# Fitting a helical minibinder to a heavy-metal-associated domain

A polar protein surface is awkward to bind, because its side chains are already well served by water and there is little hydrocarbon to bury. This site, on a heavy-metal-associated domain-containing protein from Actinomycetes, posed that problem: cysteines and a histidine lay along one stretch, and a tyrosine sat among acidic residues along another.

Target sequence: MSSATYTVSGMTCGHCVGSVKSEVGKIAGVTGVDVDLATDKVTVTANESVEEARVRDAVEEAGYELVSA

Starting sequence of the 92-residue binder: SLNGRIATLRAKLKVAKGRVAETKAKVEAAKAAGADVDEAQDVIQEGSNKANTLLKFVNRLEKRPDEAWLEKLERVLQKIENAIEETLRLLQ

Computed backbone of the complex, before any changes:
Amino acid sequence: MSSATYTVSGMTCGHCVGSVKSEVGKIAGVTGVDVDLATDKVTVTANESVEEARVRDAVEEAGYELVSA
Amino acid sequence: SLNGRIATLRAKLKVAKGRVAETKAKVEAAKAAGADVDEAQDVIQEGSNKANTLLKFVNRLEKRPDEAWLEKLERVLQKIENAIEETLRLLQ
């Protein structure tokens, strides 16, 4: 079980949360996605290690930007 | 050409950002007239947020062209256009 937290720029609404959860949730091994709009943090919980590059791709596909922590 | 496709993407984004602004104005007008616009407002706000982010990405793409990234950004633009159309449908 792994958990990693990322900062995602551009999320300012409720549907933005859904878009990010949907795309990140498609990553193999991801079991949970938590989005905190107040802090711009996205926490990815997975049953295996997930590469940051995979998370970045998913966030960009959703239309937002992964920024360095 | 890759550079030509990037220029087309920027042009389409400029048009889309104008349509987002126009669509947001229609939502506000409907709200002022007493309509329940909560869903339409949320949908177009997501489109607006994506458009602002896409502008940043297009600026970077012009400096460092990359075909795979271009293709991803073209898909994001389509999602923005879809958000505009869905908002207009909700207002009907």

The structures described here, like every gain, loss and tie, were computed rather than measured. The binder met the target through its second and third helices. Each design was made from the best one so far, called the parent sequence.

## Design 1: W69K

The first mutation was W69K, in binder helix 3, where the tryptophan had hydrogen-bonded to target E60. It left predicted binding about the same. The lysine formed a salt bridge with that glutamate, probably trading one polar contact for another of similar worth. The mutation was not kept.

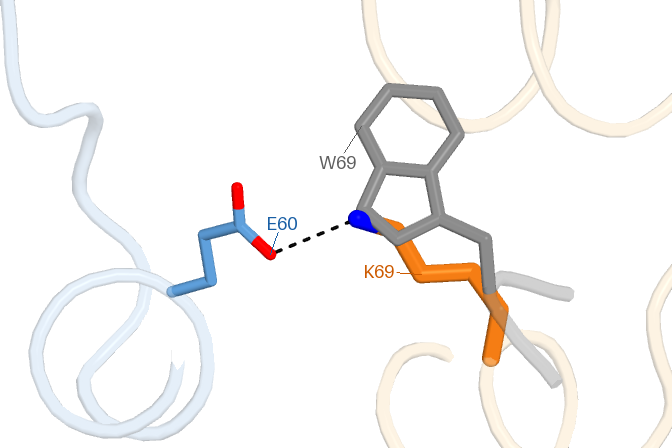
Binder mutation W69K beside target E60, with the old side chain in gray, the new one in orange and the target in blue. Here and below, any dashes link polar atoms that lie close in one sampled model; the description keeps to bonds found in a majority of the models.

## Design 2: D42Y

D42Y replaced a helix 2 aspartate that lay against target H15 and hydrogen-bonded to it. Predicted affinity was badly compromised. The tyrosine could not be placed reliably, so I could only suspect that the ring was too bulky or the carboxylate was missed.

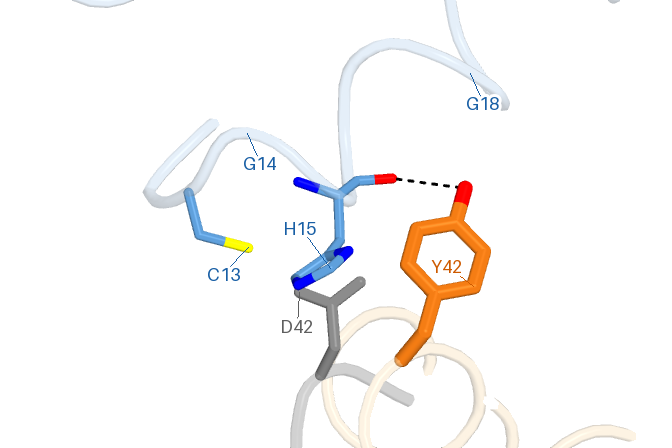
Binder mutation D42Y with target C13, G14, H15 and G18.

## Design 3: E46D

E46D shortened a helix 2 glutamate that touched target C13, H15 and C16 and hydrogen-bonded to S19. The modelled interface became much stronger, and this became the parent sequence.

The aspartate gave up target C13, kept the other contacts, and added side-chain and backbone hydrogen bonds to target Y64. Nearby, binder D42 gained hydrogen bonds to the target backbone at G14 and H15, and binder Q45 met C13. Removing a methylene while keeping the charge probably let the helix settle more snugly.

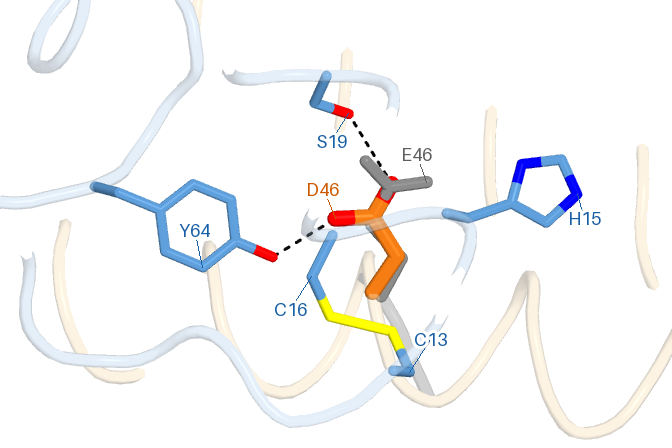
Binder mutation E46D with target C13, H15, C16, S19 and Y64.

## Design 4: D42F and V76S

D42F removed the aspartate holding target G14 and H15, while V76S replaced a helix 3 valine resting against target E61 and G63. Predicted binding was far worse than that of the parent sequence. Neither new residue had a trustworthy position. The aromatic ring at binder position 42 recalled design 2, but losing the valine could also have mattered.

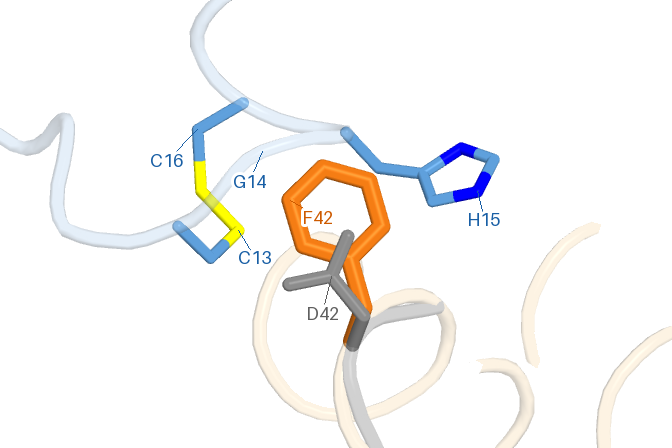
Binder mutation D42F, laid onto the earlier design's pose, with target C13, G14, H15 and C16.

## Design 5: K56R and R75E

K56R and R75E changed the binder's salt-bridge partners for target E65 and E61, respectively. In the model, the pair left the binder much worse at binding. Binder R56 still paired with E65, but E75 put a negative charge beside E61. Repulsion was the likeliest explanation, although the two mutations were not separated.

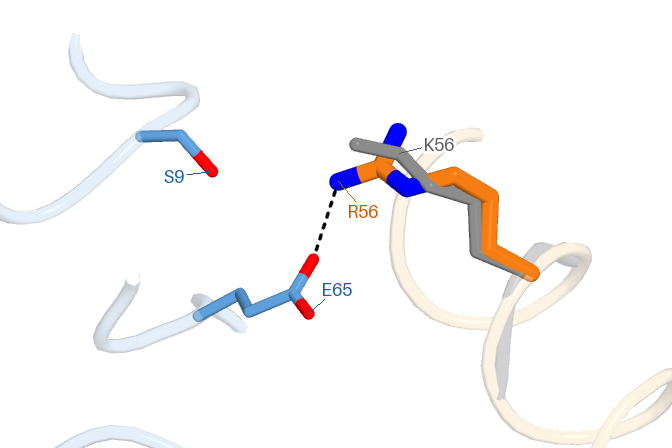
Binder mutation K56R with target S9 and E65.

## Design 6: N49S

N49S trimmed a helix 2 asparagine that hydrogen-bonded to target T12 and the G10 backbone and leaned on Y64. It was predicted to be detrimental to binding. Serine kept only the bond to G10. Binder D42 and K72 picked up contacts with target C13 and D57, respectively, but hydrogen bonds from binder E39 and D42 to the target's G14–H15 segment disappeared. The losses apparently outweighed the gains.

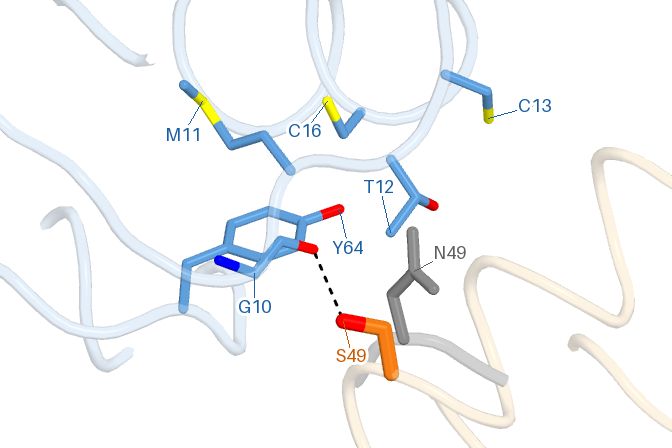
Binder mutation N49S with target G10, M11, T12, C13, C16 and Y64.

## Design 7: V43Q and T53W

Next came V43Q and T53W, both in helix 2, where the valine had touched target H15 and the threonine G63 and Y64. Together they severely hurt predicted binding. The model settled on no reliable placement for either. Both side chains had grown, so crowding was plausible, but there were no contacts to show it.

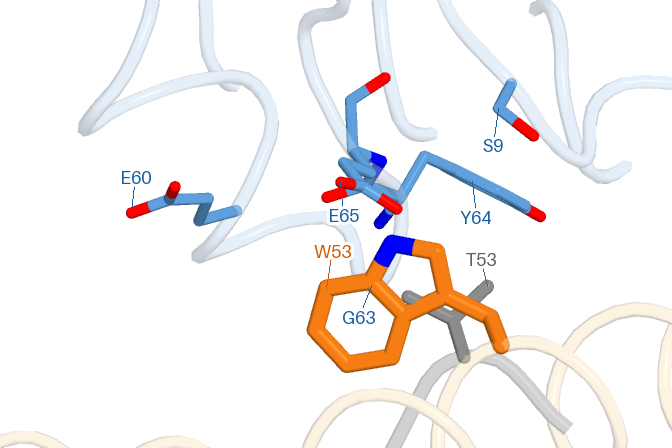
Binder mutation T53W with target S9, E60, G63, Y64 and E65.

## Design 8: E39L and F57N

E39L replaced a helix 2 glutamate hydrogen-bonded to target H15, and F57N replaced a ring farther along that helix, lying across target E60 and E65. Computed affinity fell. Neither new residue held a lasting contact, and binder T53 lost touch with target G63. The missing hydrogen bond, the missing packing or both could have been responsible.

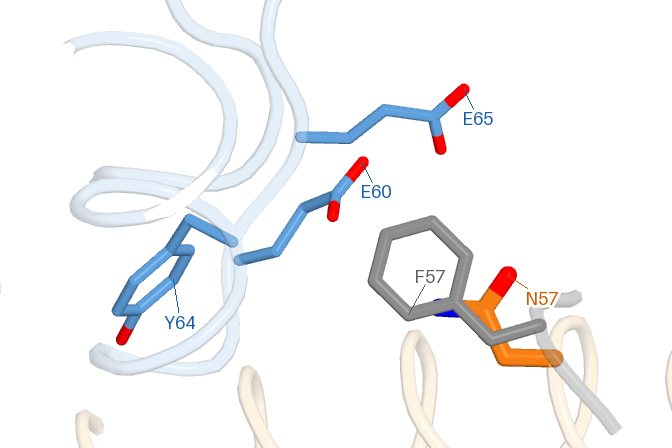
Binder mutation F57N with target E60, Y64 and E65.

## Design 9: N49S and T53I

N49S again replaced the asparagine contacting target G10, T12 and Y64, now alongside T53I at the threonine over target G63 and Y64. The predicted interface grew stronger, and both mutations entered the parent sequence.

Serine again held only the G10 backbone. The isoleucine lay against target Y64 and E65, while binder Q45 and K56 gained packing against T12 and E65, respectively. Since N49S alone had been unfavorable in the same parent sequence, the gain pointed to T53I, probably because isoleucine gave the tyrosine a better nonpolar partner.

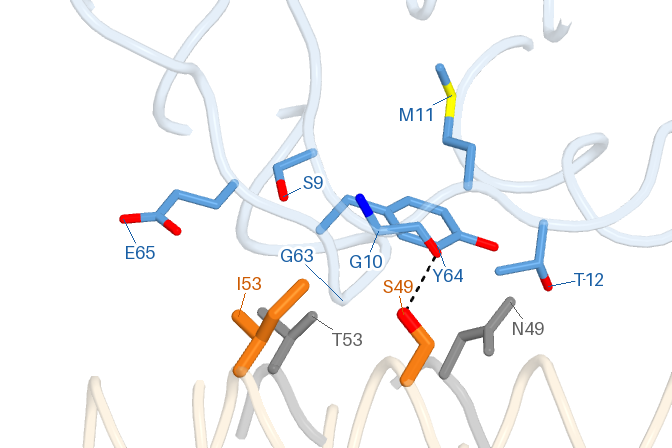
Binder mutations T53I and N49S with target S9 through T12 and G63 through E65.

## Design 10: E39Q and W69K

E39Q and W69K changed binder residues that by now only grazed target H15 and E60, respectively. Modelled binding was better than that of the parent sequence, and both were carried forward.

The glutamine stayed at the fringe of H15, while the lysine formed a salt bridge with E60. That bridge may have helped, as may removing a negative charge from a binder facing an acidic site. W69K had been neutral in design 1, however, and neither mutation could be credited alone.

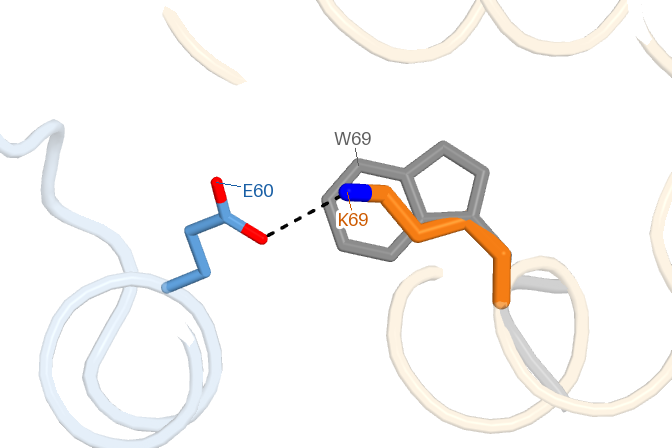
Binder mutation W69K with target E60.

## Design 11: Q45R and K69L

Q45R replaced the helix 2 glutamine against target T12, and K69L the lysine paired with target E60. In the model, the binder appeared no better or worse at binding, so the parent sequence stood. The arginine only brushed T12, the leucine had no persistent partner, and binder K72 lost its hydrogen bond to the target D57 backbone. The salt bridge from binder position 69 seemed dispensable, at least here.

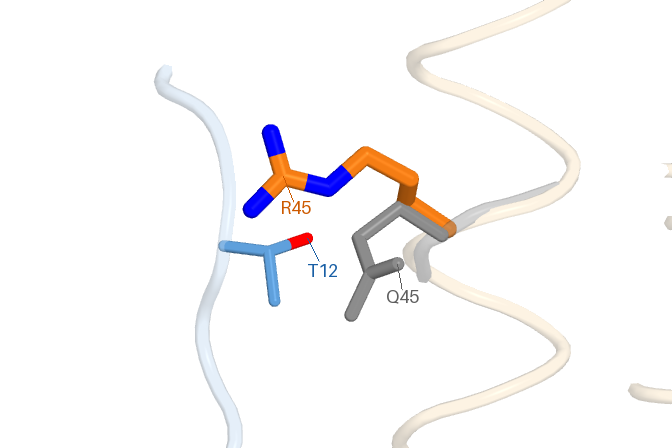
Binder mutation Q45R with target T12.

## Design 12: D46Y and K69R

D46Y replaced the aspartate that touched target C16 and hydrogen-bonded to Y64, while K69R changed the lysine bridging to target E60. The pair was predicted to be highly detrimental to binding. No dependable arrangement emerged for either residue. Because binder position 69 had tolerated very different side chains, I suspected the tyrosine, at a spot where even glutamate had seemed too long.

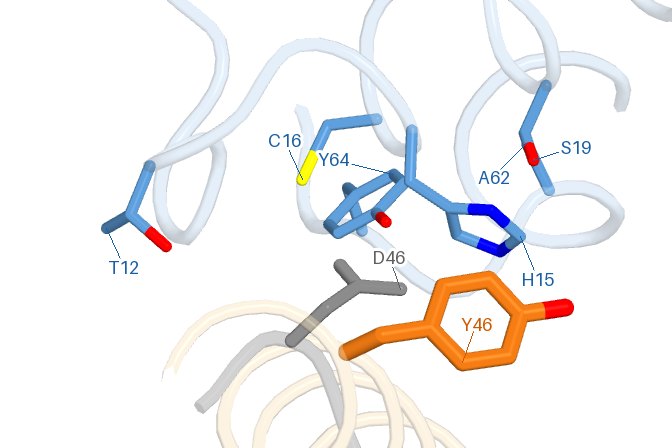
Binder mutation D46Y with target T12, H15, C16, S19, A62 and Y64.

## Design 13: K50S and K56R

This design combined K50S and K56R in helix 2. The first lysine had lain along target G63 and Y64, and the second had both packed and paired with target E65. Predicted binding suffered greatly.

The serine hydrogen-bonded to the G63 backbone and the arginine kept the salt bridge, but neither reproduced the packing, and binder D42 slipped off target H15. A new hydrogen bond from binder K79 to the target E61 backbone did not compensate. The lysines' methylene groups may have mattered as well as their charges.

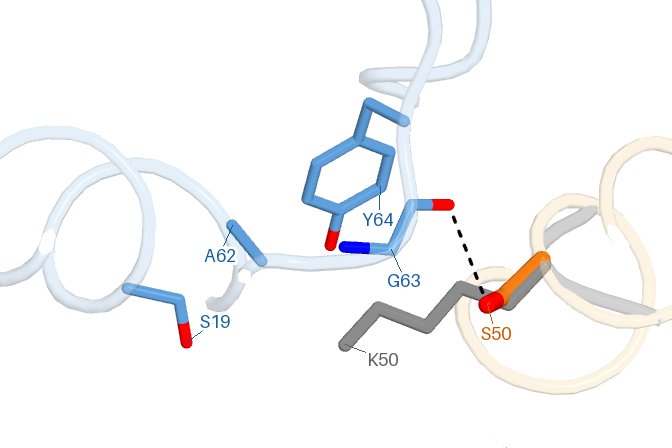
Binder mutation K50S with target S19, A62, G63 and Y64.

## Design 14: K56T and V76A

K56T and V76A shortened the binder's lysine at target E65 and its valine at target G63. Expected affinity dropped sharply. Neither replacement stayed in contact, and packing was also lost between binder D46 and target C16, and between binder K72 and target E60 and E61. Although binder K79 gained polar contacts with E61, both helices seemed to have loosened their hold.

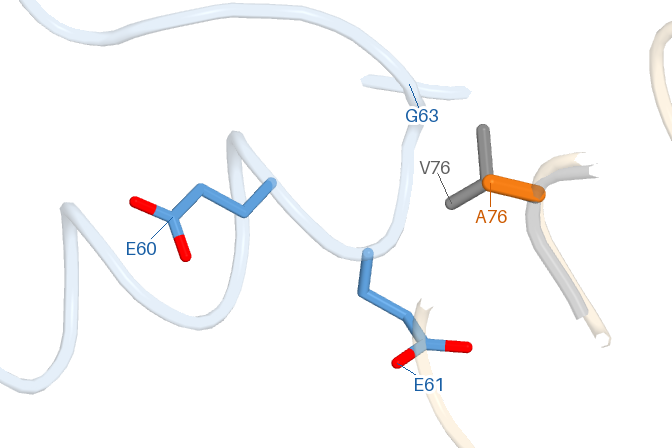
Binder mutation V76A with target E60, E61 and G63.

## Design 15: Q45S and D46S

Q45S and D46S replaced the glutamine on target T12 and the aspartate contacting target C16 and Y64. The computed interface became far weaker. Binder S45 scarcely reached T12, while S46 kept a hydrogen bond to Y64 but touched H15 instead of C16. Elsewhere, binder D42 and K72 lost contacts and K79 gained some. Smallness and a bond to Y64 may not have been enough at position 46, though Q45S could have contributed.

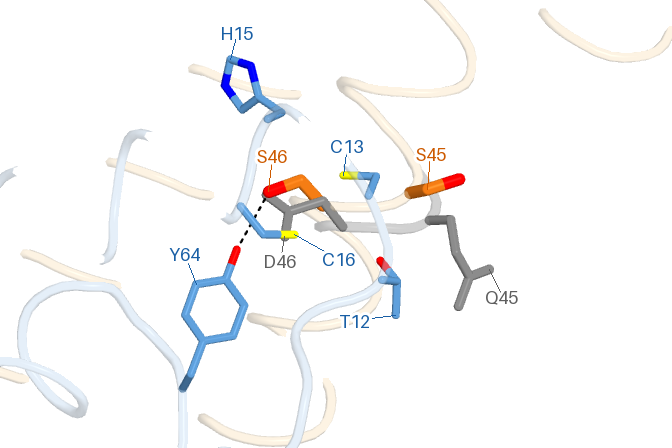
Binder mutations D46S and Q45S with target T12, C13, H15, C16 and Y64.

## Design 16: F57K and K69M

F57K replaced the ring across target E60 and E65, and K69M the lysine paired with E60. Predicted binding was worse than that of the parent sequence. Binder K57 took over the salt bridge to E60, which the methionine hardly reached. Binder K50 gained a hydrogen bond to the target A62 backbone, but K56 lost its packing and K72 a hydrogen bond. Relocating the charge probably did not repay the loss of the ring.

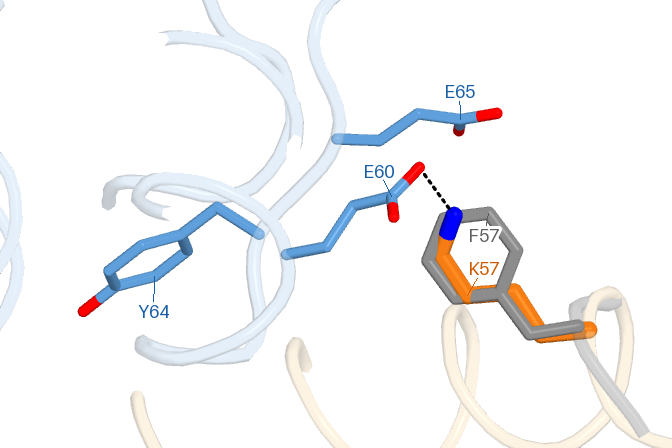
Binder mutation F57K with target E60, Y64 and E65.

## Design 17: Q45E

Q45E turned the amide resting on target T12 into a carboxylate. The model left the binder about as good at binding as before, and the mutation was not kept. The glutamate made only glancing contact with T12, suggesting that this contact contributed little.

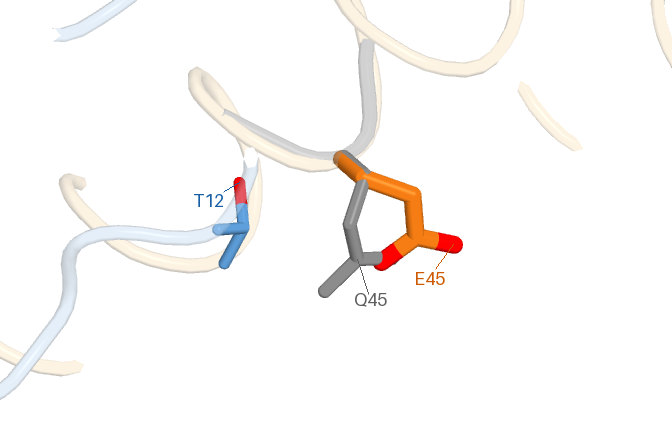
Binder mutation Q45E with target T12.

## Design 18: Q45M and F57L

Q45M changed the same glutamine beside target T12, and F57L the phenylalanine over target E60 and E65. The combination was predicted to be very damaging to binding. Methionine skimmed T12, and leucine reached only E60. Binder D42, D46 and K56 lost their packing against target H15, C16 and E65, respectively. Given the tolerance of binder position 45 in designs 11 and 17, the missing ring was the likelier cause, though it was not isolated.

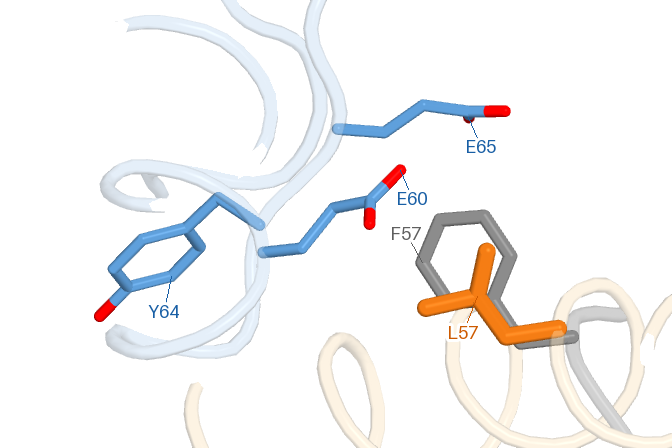
Binder mutation F57L with target E60, Y64 and E65.

## The resulting binder

Design 10 was the best overall, carrying E39Q, E46D, N49S, T53I and W69K. Its predicted binding was far better than that of the starting design, and its interface was modelled with confidence.

Final sequence: SLNGRIATLRAKLKVAKGRVAETKAKVEAAKAAGADVDQAQDVIQDGSSKANILLKFVNRLEKRPDEAKLEKLERVLQKIENAIEETLRLLQ

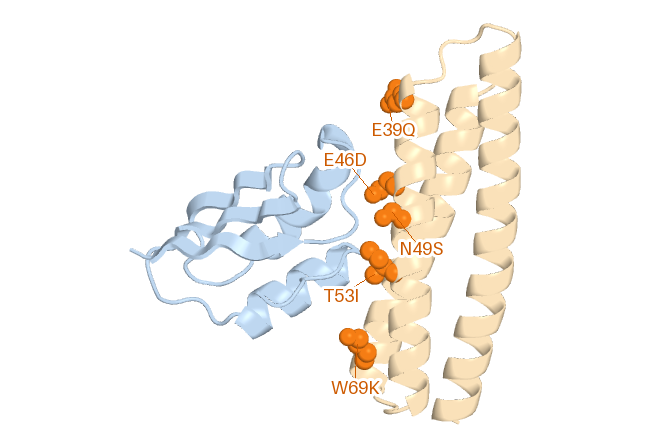
The whole final complex, with the target in pale blue, the binder in pale orange and side chains that differ from the start as orange spheres.

## What this target wanted from a binder

Near the target's cysteines and H15, the predictions favored short acidic side chains: aspartate at binder position 46, the clearest single gain, and the original aspartate at 42. Over target G63, Y64 and the neighboring glutamates, they favored well-fitted nonpolar surface. Isoleucine at binder position 53 had the best support, while the case for K50, K56, F57 and V76 rested on paired mutations.

The favored design also met target D57, E60, E61 and E65 with positive charges from binder K56, R60, K69, K72 and R75, although R60 and K72 were never varied. Binder positions 45 and 69 appeared more forgiving, and serine at 49 was kept only in company with I53.

The predictions argued against aromatic rings at binder positions 42 and 46 and an acid facing target E61. They also disfavored designs that put tryptophan at 53, removed the ring at 57, or shortened 50, 56 or 76. Of these warnings, only tyrosine at 42 was tested alone.